Scientist: A loop tryptophan, with lysines and arginines nearby, marks this site on thioredoxin 1 from Aquitalea magnusonii. The binder is a nanobody, and both chains are numbered sequentially, with no antibody scheme.

The target: MAFNSTFTPQDQEATAEQLASERGWLLLEFGAPWCAHCQAAQPLLAAAMQAHPQLAHRKIEDGKGRRLGRTFAVKLWPTLILLRDGQEAGRLVRPDNAAAIRQLLDQATANS

The starting nanobody: QVQLVQSGGGLVQAGGSLRLSCAASVRLYDDIIVGWYRQAPGKQRELVADIDSDGDTFYADSGKGRFTISRDNAKNTVYLQMNRLKPEDTAVYYCHAFVFDDEDFNAWGQGTQVTVSS

How do they meet?

Colleague: The structures and outcomes here are all model predictions, untested at the bench. The tryptophan is the target's W77. In the binder's CDR3, F100 and D101 lie against it, H96 and F98 rest on target K75, and D101 and E103 form salt bridges with target R94. In CDR2, D50 pairs with target R70, D54 pairs with target K64, and F58 covers the helical R70 and T71.

Scientist: Every edit is to the binder, and each trial is compared with the current lead, initially this design. Does F98->W bind more tightly or more loosely?

Colleague: Neither; it is predicted to bind about as well. The larger ring keeps target K75 and also reaches R70, but the extra contact brings no clear benefit here. F98 stays.

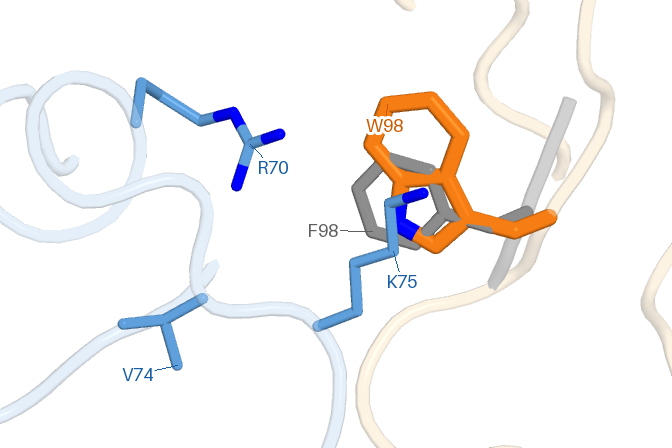
F98->W beside target R70, V74 and K75, with the old side chain gray, the new one orange and target residues blue. In every panel, a dashed line is a polar contact in that particular model; the discussion ignores those that don't recur across predictions.

Scientist: Say we engineer in E103->P. Gain, loss or no real change?

Colleague: No real change is predicted. The glutamate's salt bridge to target R94 gives way to proline resting on L76. A nonpolar contact may offset the lost charge pair, or that pair may contribute little. The lead is unchanged.

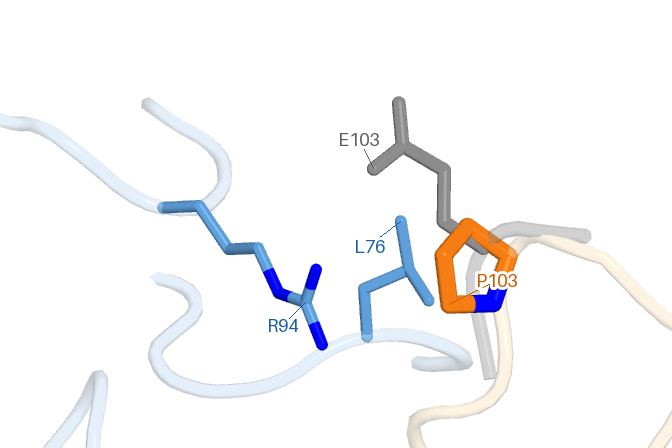
E103->P with target L76 and R94.

Scientist: Does D52->L, in CDR2, improve on the current lead?

Colleague: No, predicted binding declines. The aspartate only grazes target K64, whereas leucine lies against it. Even so, removing a negative charge near K64 and R70 probably costs more than the contact returns. D52 stays.

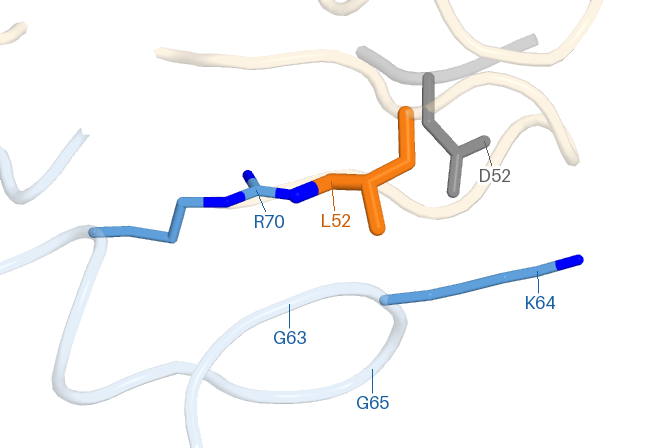
D52->L with target G63, K64, G65 and R70.

Scientist: With F58->V, F100->Y and E103->P together, would the binder hold on more firmly?

Colleague: Yes, more firmly in the model. V58 keeps target R70 and T71 and adds R67. Y100 keeps target G63, R70 and W77 and adds D62, while P103 again trades R94 for L76. Around target R70, binder D50 gains close contact, D52 a salt bridge and D56 a backbone hydrogen bond, though D54 no longer rests on target K64. The smaller valine may let CDR2 settle closer, but no single edit can take the credit. All three enter the lead.

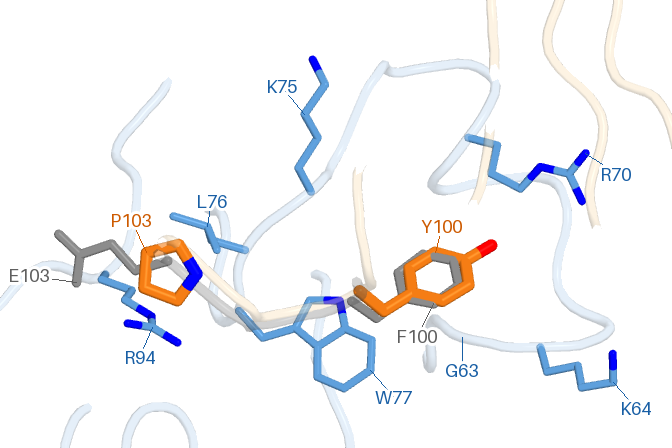
F100->Y and E103->P with target G63, R70, L76, W77 and R94.

Scientist: Does combining D52->E with F98->W improve or worsen binding?

Colleague: It improves predicted binding. D52 pairs with target R70 alone, while the longer glutamate bridges both K64 and R70 and hydrogen-bonds to the G65 backbone. W98 again spans target R70 and K75. Binder H96 gains a hydrogen bond to K75 and Y100 reaches target K64, as D54 loses its salt bridge. Since F98->W is neutral in the starting design, the glutamate's reach is the likelier cause, though it is not tested alone. Both edits carry forward.

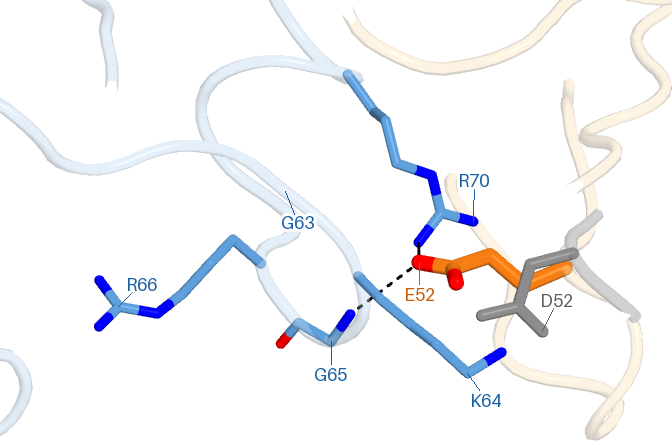
D52->E with target K64, G65 and R70.

Scientist: Should I prioritize a variant with E52->F, Y100->F and P103->V?

Colleague: No, predicted binding falls steeply. F52 still meets target K64 but loses both salt bridges and the hydrogen bond. F100 retains only target G63 and W77, without tyrosine's hydrogen bond to the G63 backbone, and V103 keeps L76 but leaves R94. Binder D54 regains its salt bridge, yet D50 and D56 lose contacts with target R70. The weakened acidic cluster is a plausible cause, and the lead stands.

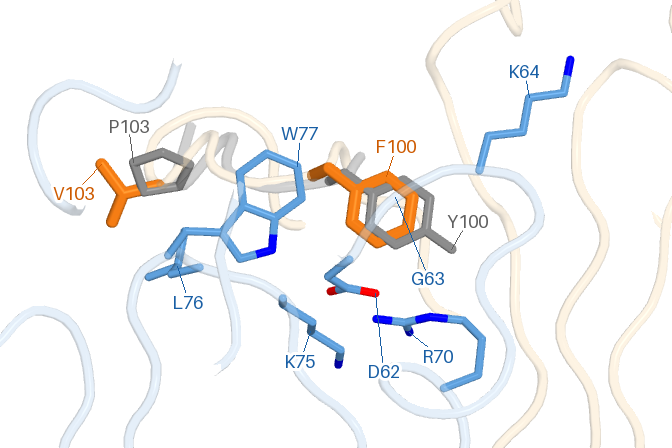
Y100->F and P103->V with target G63, K64, R70, L76 and W77.

Scientist: Is Y100->N alone tighter or looser?

Colleague: It is predicted to bind about as well. Asparagine keeps target G63 and W77 but gives up D62, K64, R70 and the hydrogen bond, and binder W98 slips off R70. The contacts do not explain why this costs so little, but the ring appears dispensable. Y100 remains.

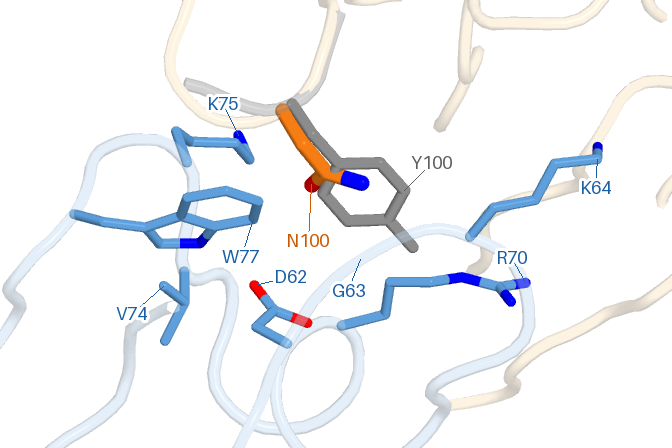
Y100->N with target D62, G63, K64, R70 and W77.

Scientist: Say we introduce D56->Q, V99->E and P103->W. Gain, loss or no change?

Colleague: A large predicted loss, with no reliable bound arrangement from which to read new contacts. In the lead, D56 forms salt bridges with target R67 and R70, V99 brushes K75, and P103 rests on L76 and R94. Neutralizing D56 or crowding position 103 could each be responsible. None of these edits is kept.

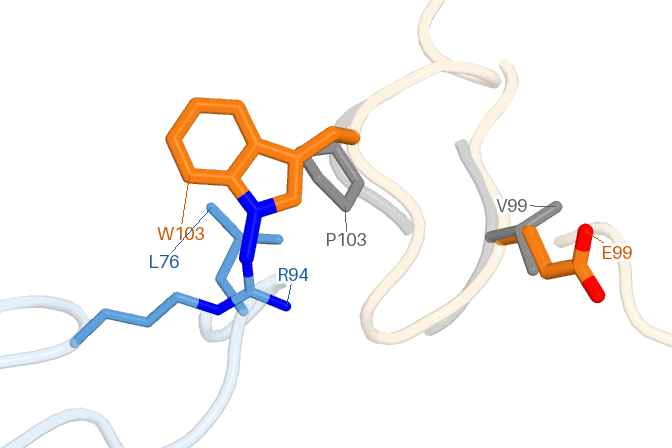
P103->W and V99->E with target L76 and R94.

Scientist: Against the current lead, does H96->N improve binding?

Colleague: Yes, computed binding improves. Histidine both leans on target K75 and hydrogen-bonds to it, whereas asparagine keeps just the bond. Binder N106 gains a hydrogen bond to K75 as framework Y37 loses one. The smaller amide may let the lysine sit more comfortably among its polar partners. N96 joins the lead.

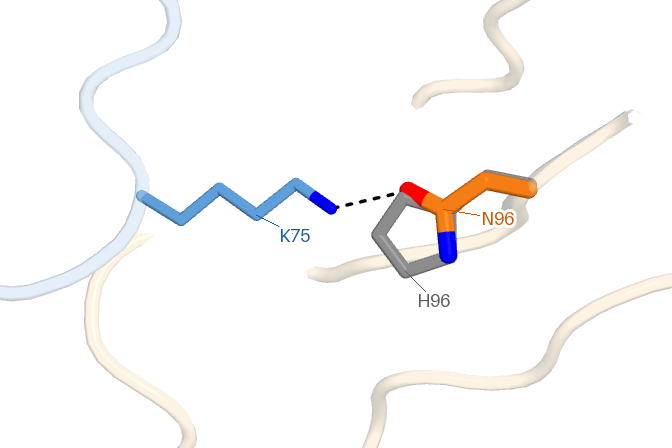
H96->N with target K75.

Scientist: Would E52->R, T57->L and Y100->F give a firmer hold?

Colleague: No, a much weaker one is predicted, and the model cannot place the binder with confidence. Arginine replaces an acid paired with target R70, so repulsion from R70 and K64 is a reasonable suspicion. However, Y100 also loses its hydroxyl, and T57, at the fringe of target R67 and R70, grows bulkier. The lead is unchanged.

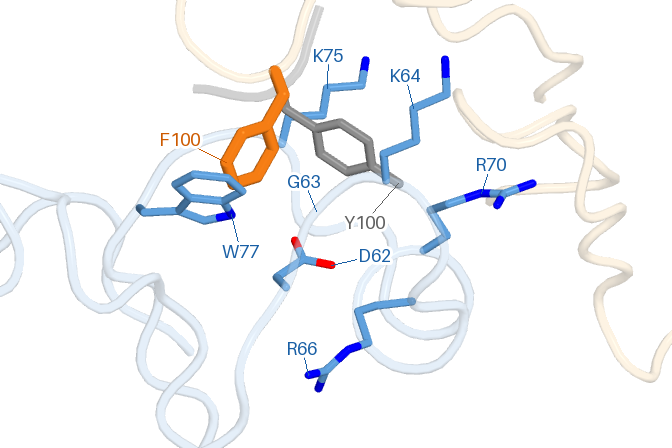
Y100->F, with the variant laid onto the earlier design's pose, near target D62, G63, K64, R70 and W77.

Scientist: Do D101->Y and D102->N improve or worsen binding?

Colleague: They worsen it greatly in the prediction. D101 pairs backbones with target K75, rests on W77, hydrogen-bonds to its backbone and forms a salt bridge with R94. Tyrosine reaches target W34, C35 and H37 and makes backbone bonds with K75 and R94, but loses the salt bridge and the W77 hydrogen bond. Position 102 only skims L76 either way, and binder W98, P103 and N106 each lose a contact. Added surface seems a poor substitute for the carboxylate, and neither edit is kept.

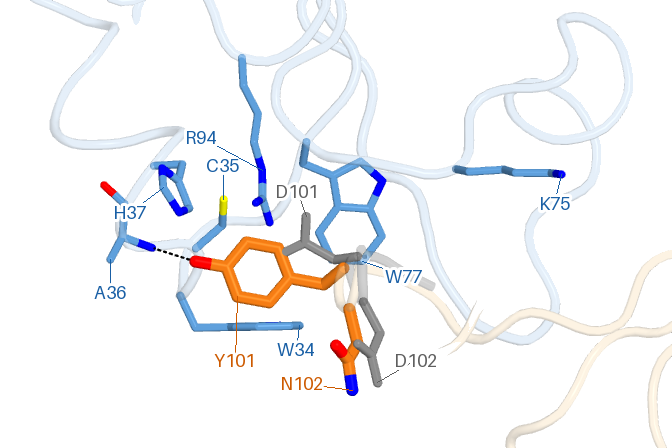
D101->Y and D102->N with target W34, C35, H37, K75, W77 and R94.

Scientist: Should I prioritize D101->T?

Colleague: No, predicted binding drops sharply. Threonine holds no stable contact with the target, and binder Y100 leaves target K64. A hydroxyl on a branched side chain apparently cannot replace the aspartate's charge and geometry. D101 stays.

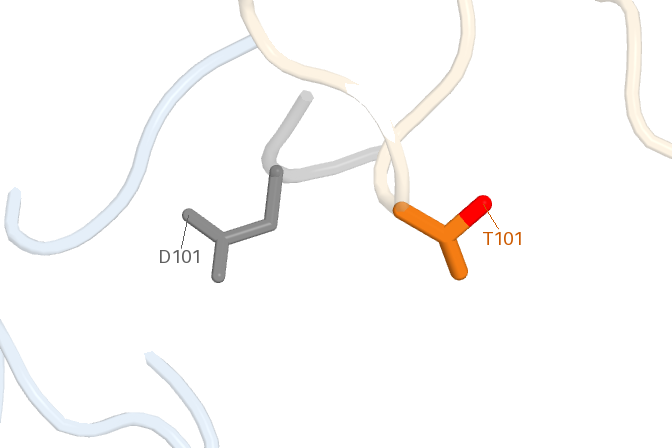
D101->T, with the old binder laid onto the new pose and no target residue close enough to draw.

Scientist: Is I51->T with P103->K tighter or looser?

Colleague: Neither; predicted binding is on a par. Position 51 stays at the edge of target R70, and K103 keeps L76 while leaving R94. Binder D56 gains contact with target R67, and D101 a backbone bond to R94. Even a positive charge seems tolerable at 103, but the lead stays as it is.

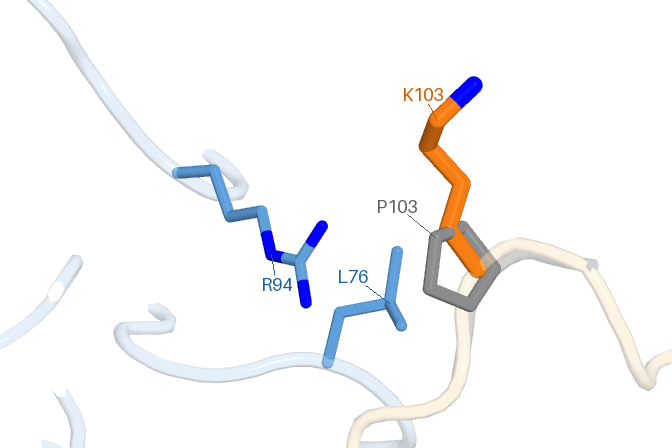
P103->K with target L76 and R94.

Scientist: Say we make D101->G. Gain, loss or no change?

Colleague: A large loss is predicted. Glycine makes backbone hydrogen bonds with target K75 and R94, but the W77 contacts and the salt bridge disappear. The backbone pairing survives, which suggests the aspartate side chain itself matters, although added flexibility may also hurt. The edit is dropped.

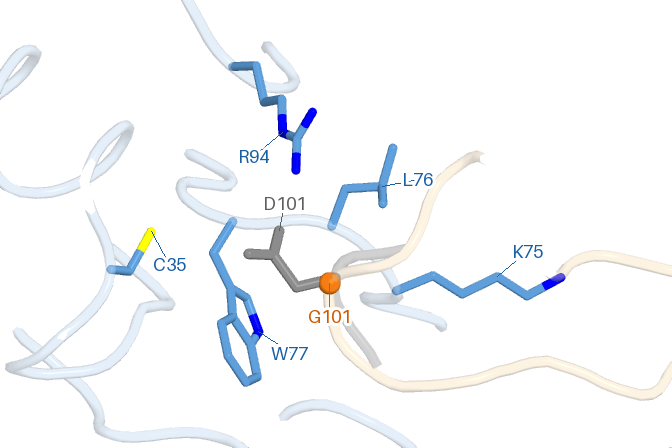
D101->G with target K75, W77 and R94.

Scientist: Does the combination T57->A, Y100->T and D101->V improve on the current lead?

Colleague: No, predicted binding declines severely, and no dependable complex emerges. T57 is peripheral and Y100 tolerates asparagine, so suspicion falls on the loss of D101's bonds to target W77 and R94. That fits the other substitutions there, though this trial cannot separate the edits. The lead holds.

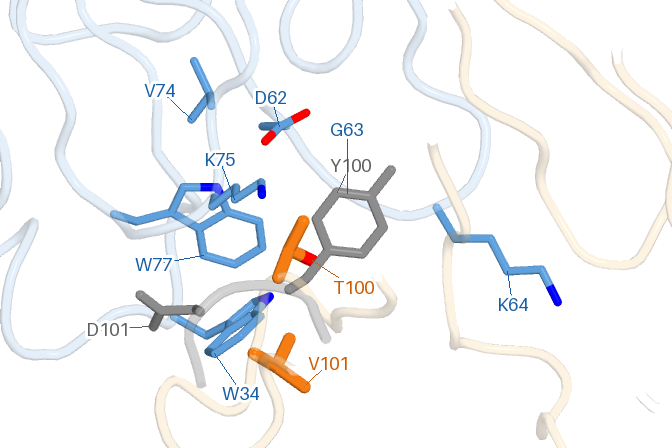
Y100->T and D101->V with target G63, K64, K75 and W77.

Scientist: Would D50->Q hold the target more firmly?

Colleague: No, far less firmly in the model. Glutamine still lies against target R70 but cannot form the salt bridge. Binder D56 loses its backbone bond to R70, and V58 comes away from R67 and T71, despite a new backbone bond from D101 to target R94. The charge pair probably seats CDR2 against the helix. D50 stays.

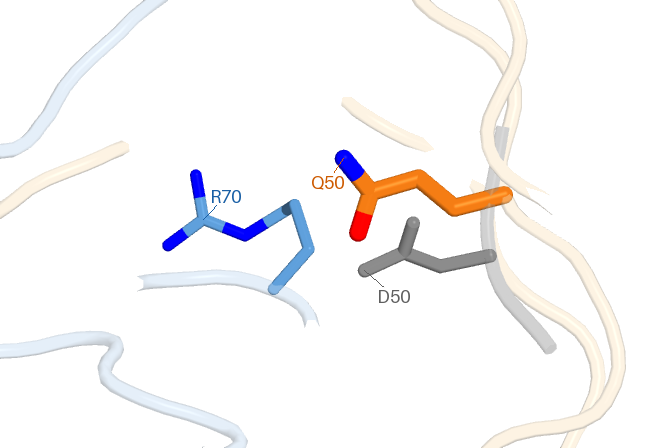
D50->Q with target R70.

Scientist: Do W98->F, D102->S and P103->E improve or worsen binding?

Colleague: They worsen predicted binding. F98 keeps target K75 but loses R70, S102 only grazes K75 and L76, and E103 keeps L76 and R94 while adding a salt bridge to R94. Swapping these same residues at 98 or 103 is neutral in the starting design, so the cause may be the lost charge at 102 or the changed surroundings. None is kept.

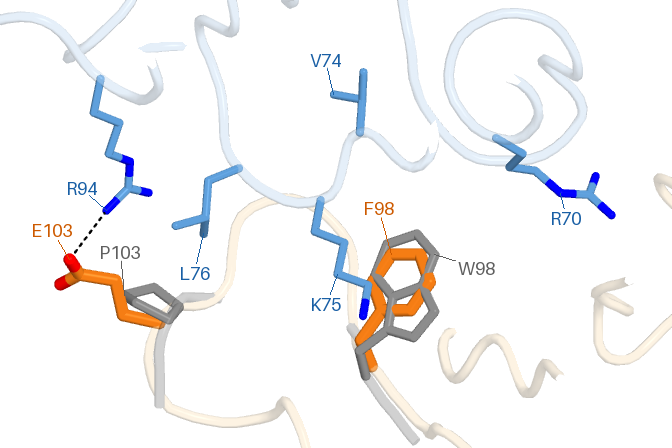
P103->E and W98->F with target R70, K75, L76 and R94.

Scientist: Which design is best overall?

Colleague: The one carrying D52->E, F58->V, H96->N, F98->W, F100->Y and E103->P. It is predicted to bind far better than the start, with a confidently modelled interface.

Its sequence: QVQLVQSGGGLVQAGGSLRLSCAASVRLYDDIIVGWYRQAPGKQRELVADIESDGDTVYADSGKGRFTISRDNAKNTVYLQMNRLKPEDTAVYYCNAWVYDDPDFNAWGQGTQVTVSS

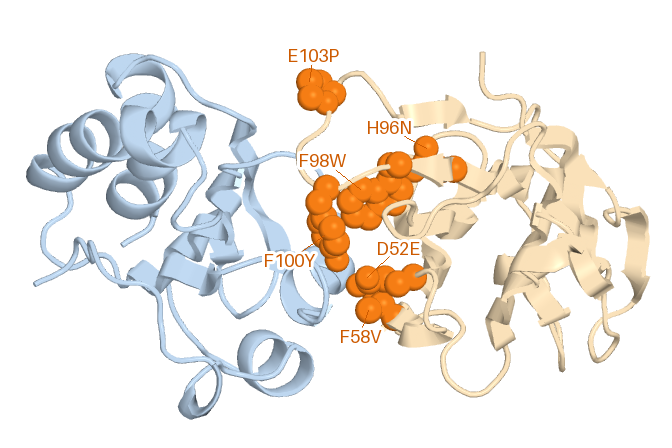
The whole final complex, with the target pale blue, the binder pale orange and side chains that differ from the start as orange spheres.

Scientist: What does this target want from a binder?

Colleague: The predictions favor well-placed acids against its basic surface. The clearest cases are binder D101, engaging target W77 and R94, and D50, paired with target R70. Binder E52 and D56 complete the cluster around that arginine, although their support comes mainly from combined edits. A small amide at binder position 96 suits target K75.

Valine at 58, against the target helix, and tryptophan at 98, across R70 and K75, belong to improved combinations without being shown to help alone. Positions 100 and 103 are more forgiving, accepting tyrosine or asparagine at the first and proline, glutamate or lysine at the second in the backgrounds tried.

The predictions argue against neutralizing D50, replacing D101, or putting a hydrophobic or positive side chain at 52. Above all, they discourage trading these charges for extra contact surface.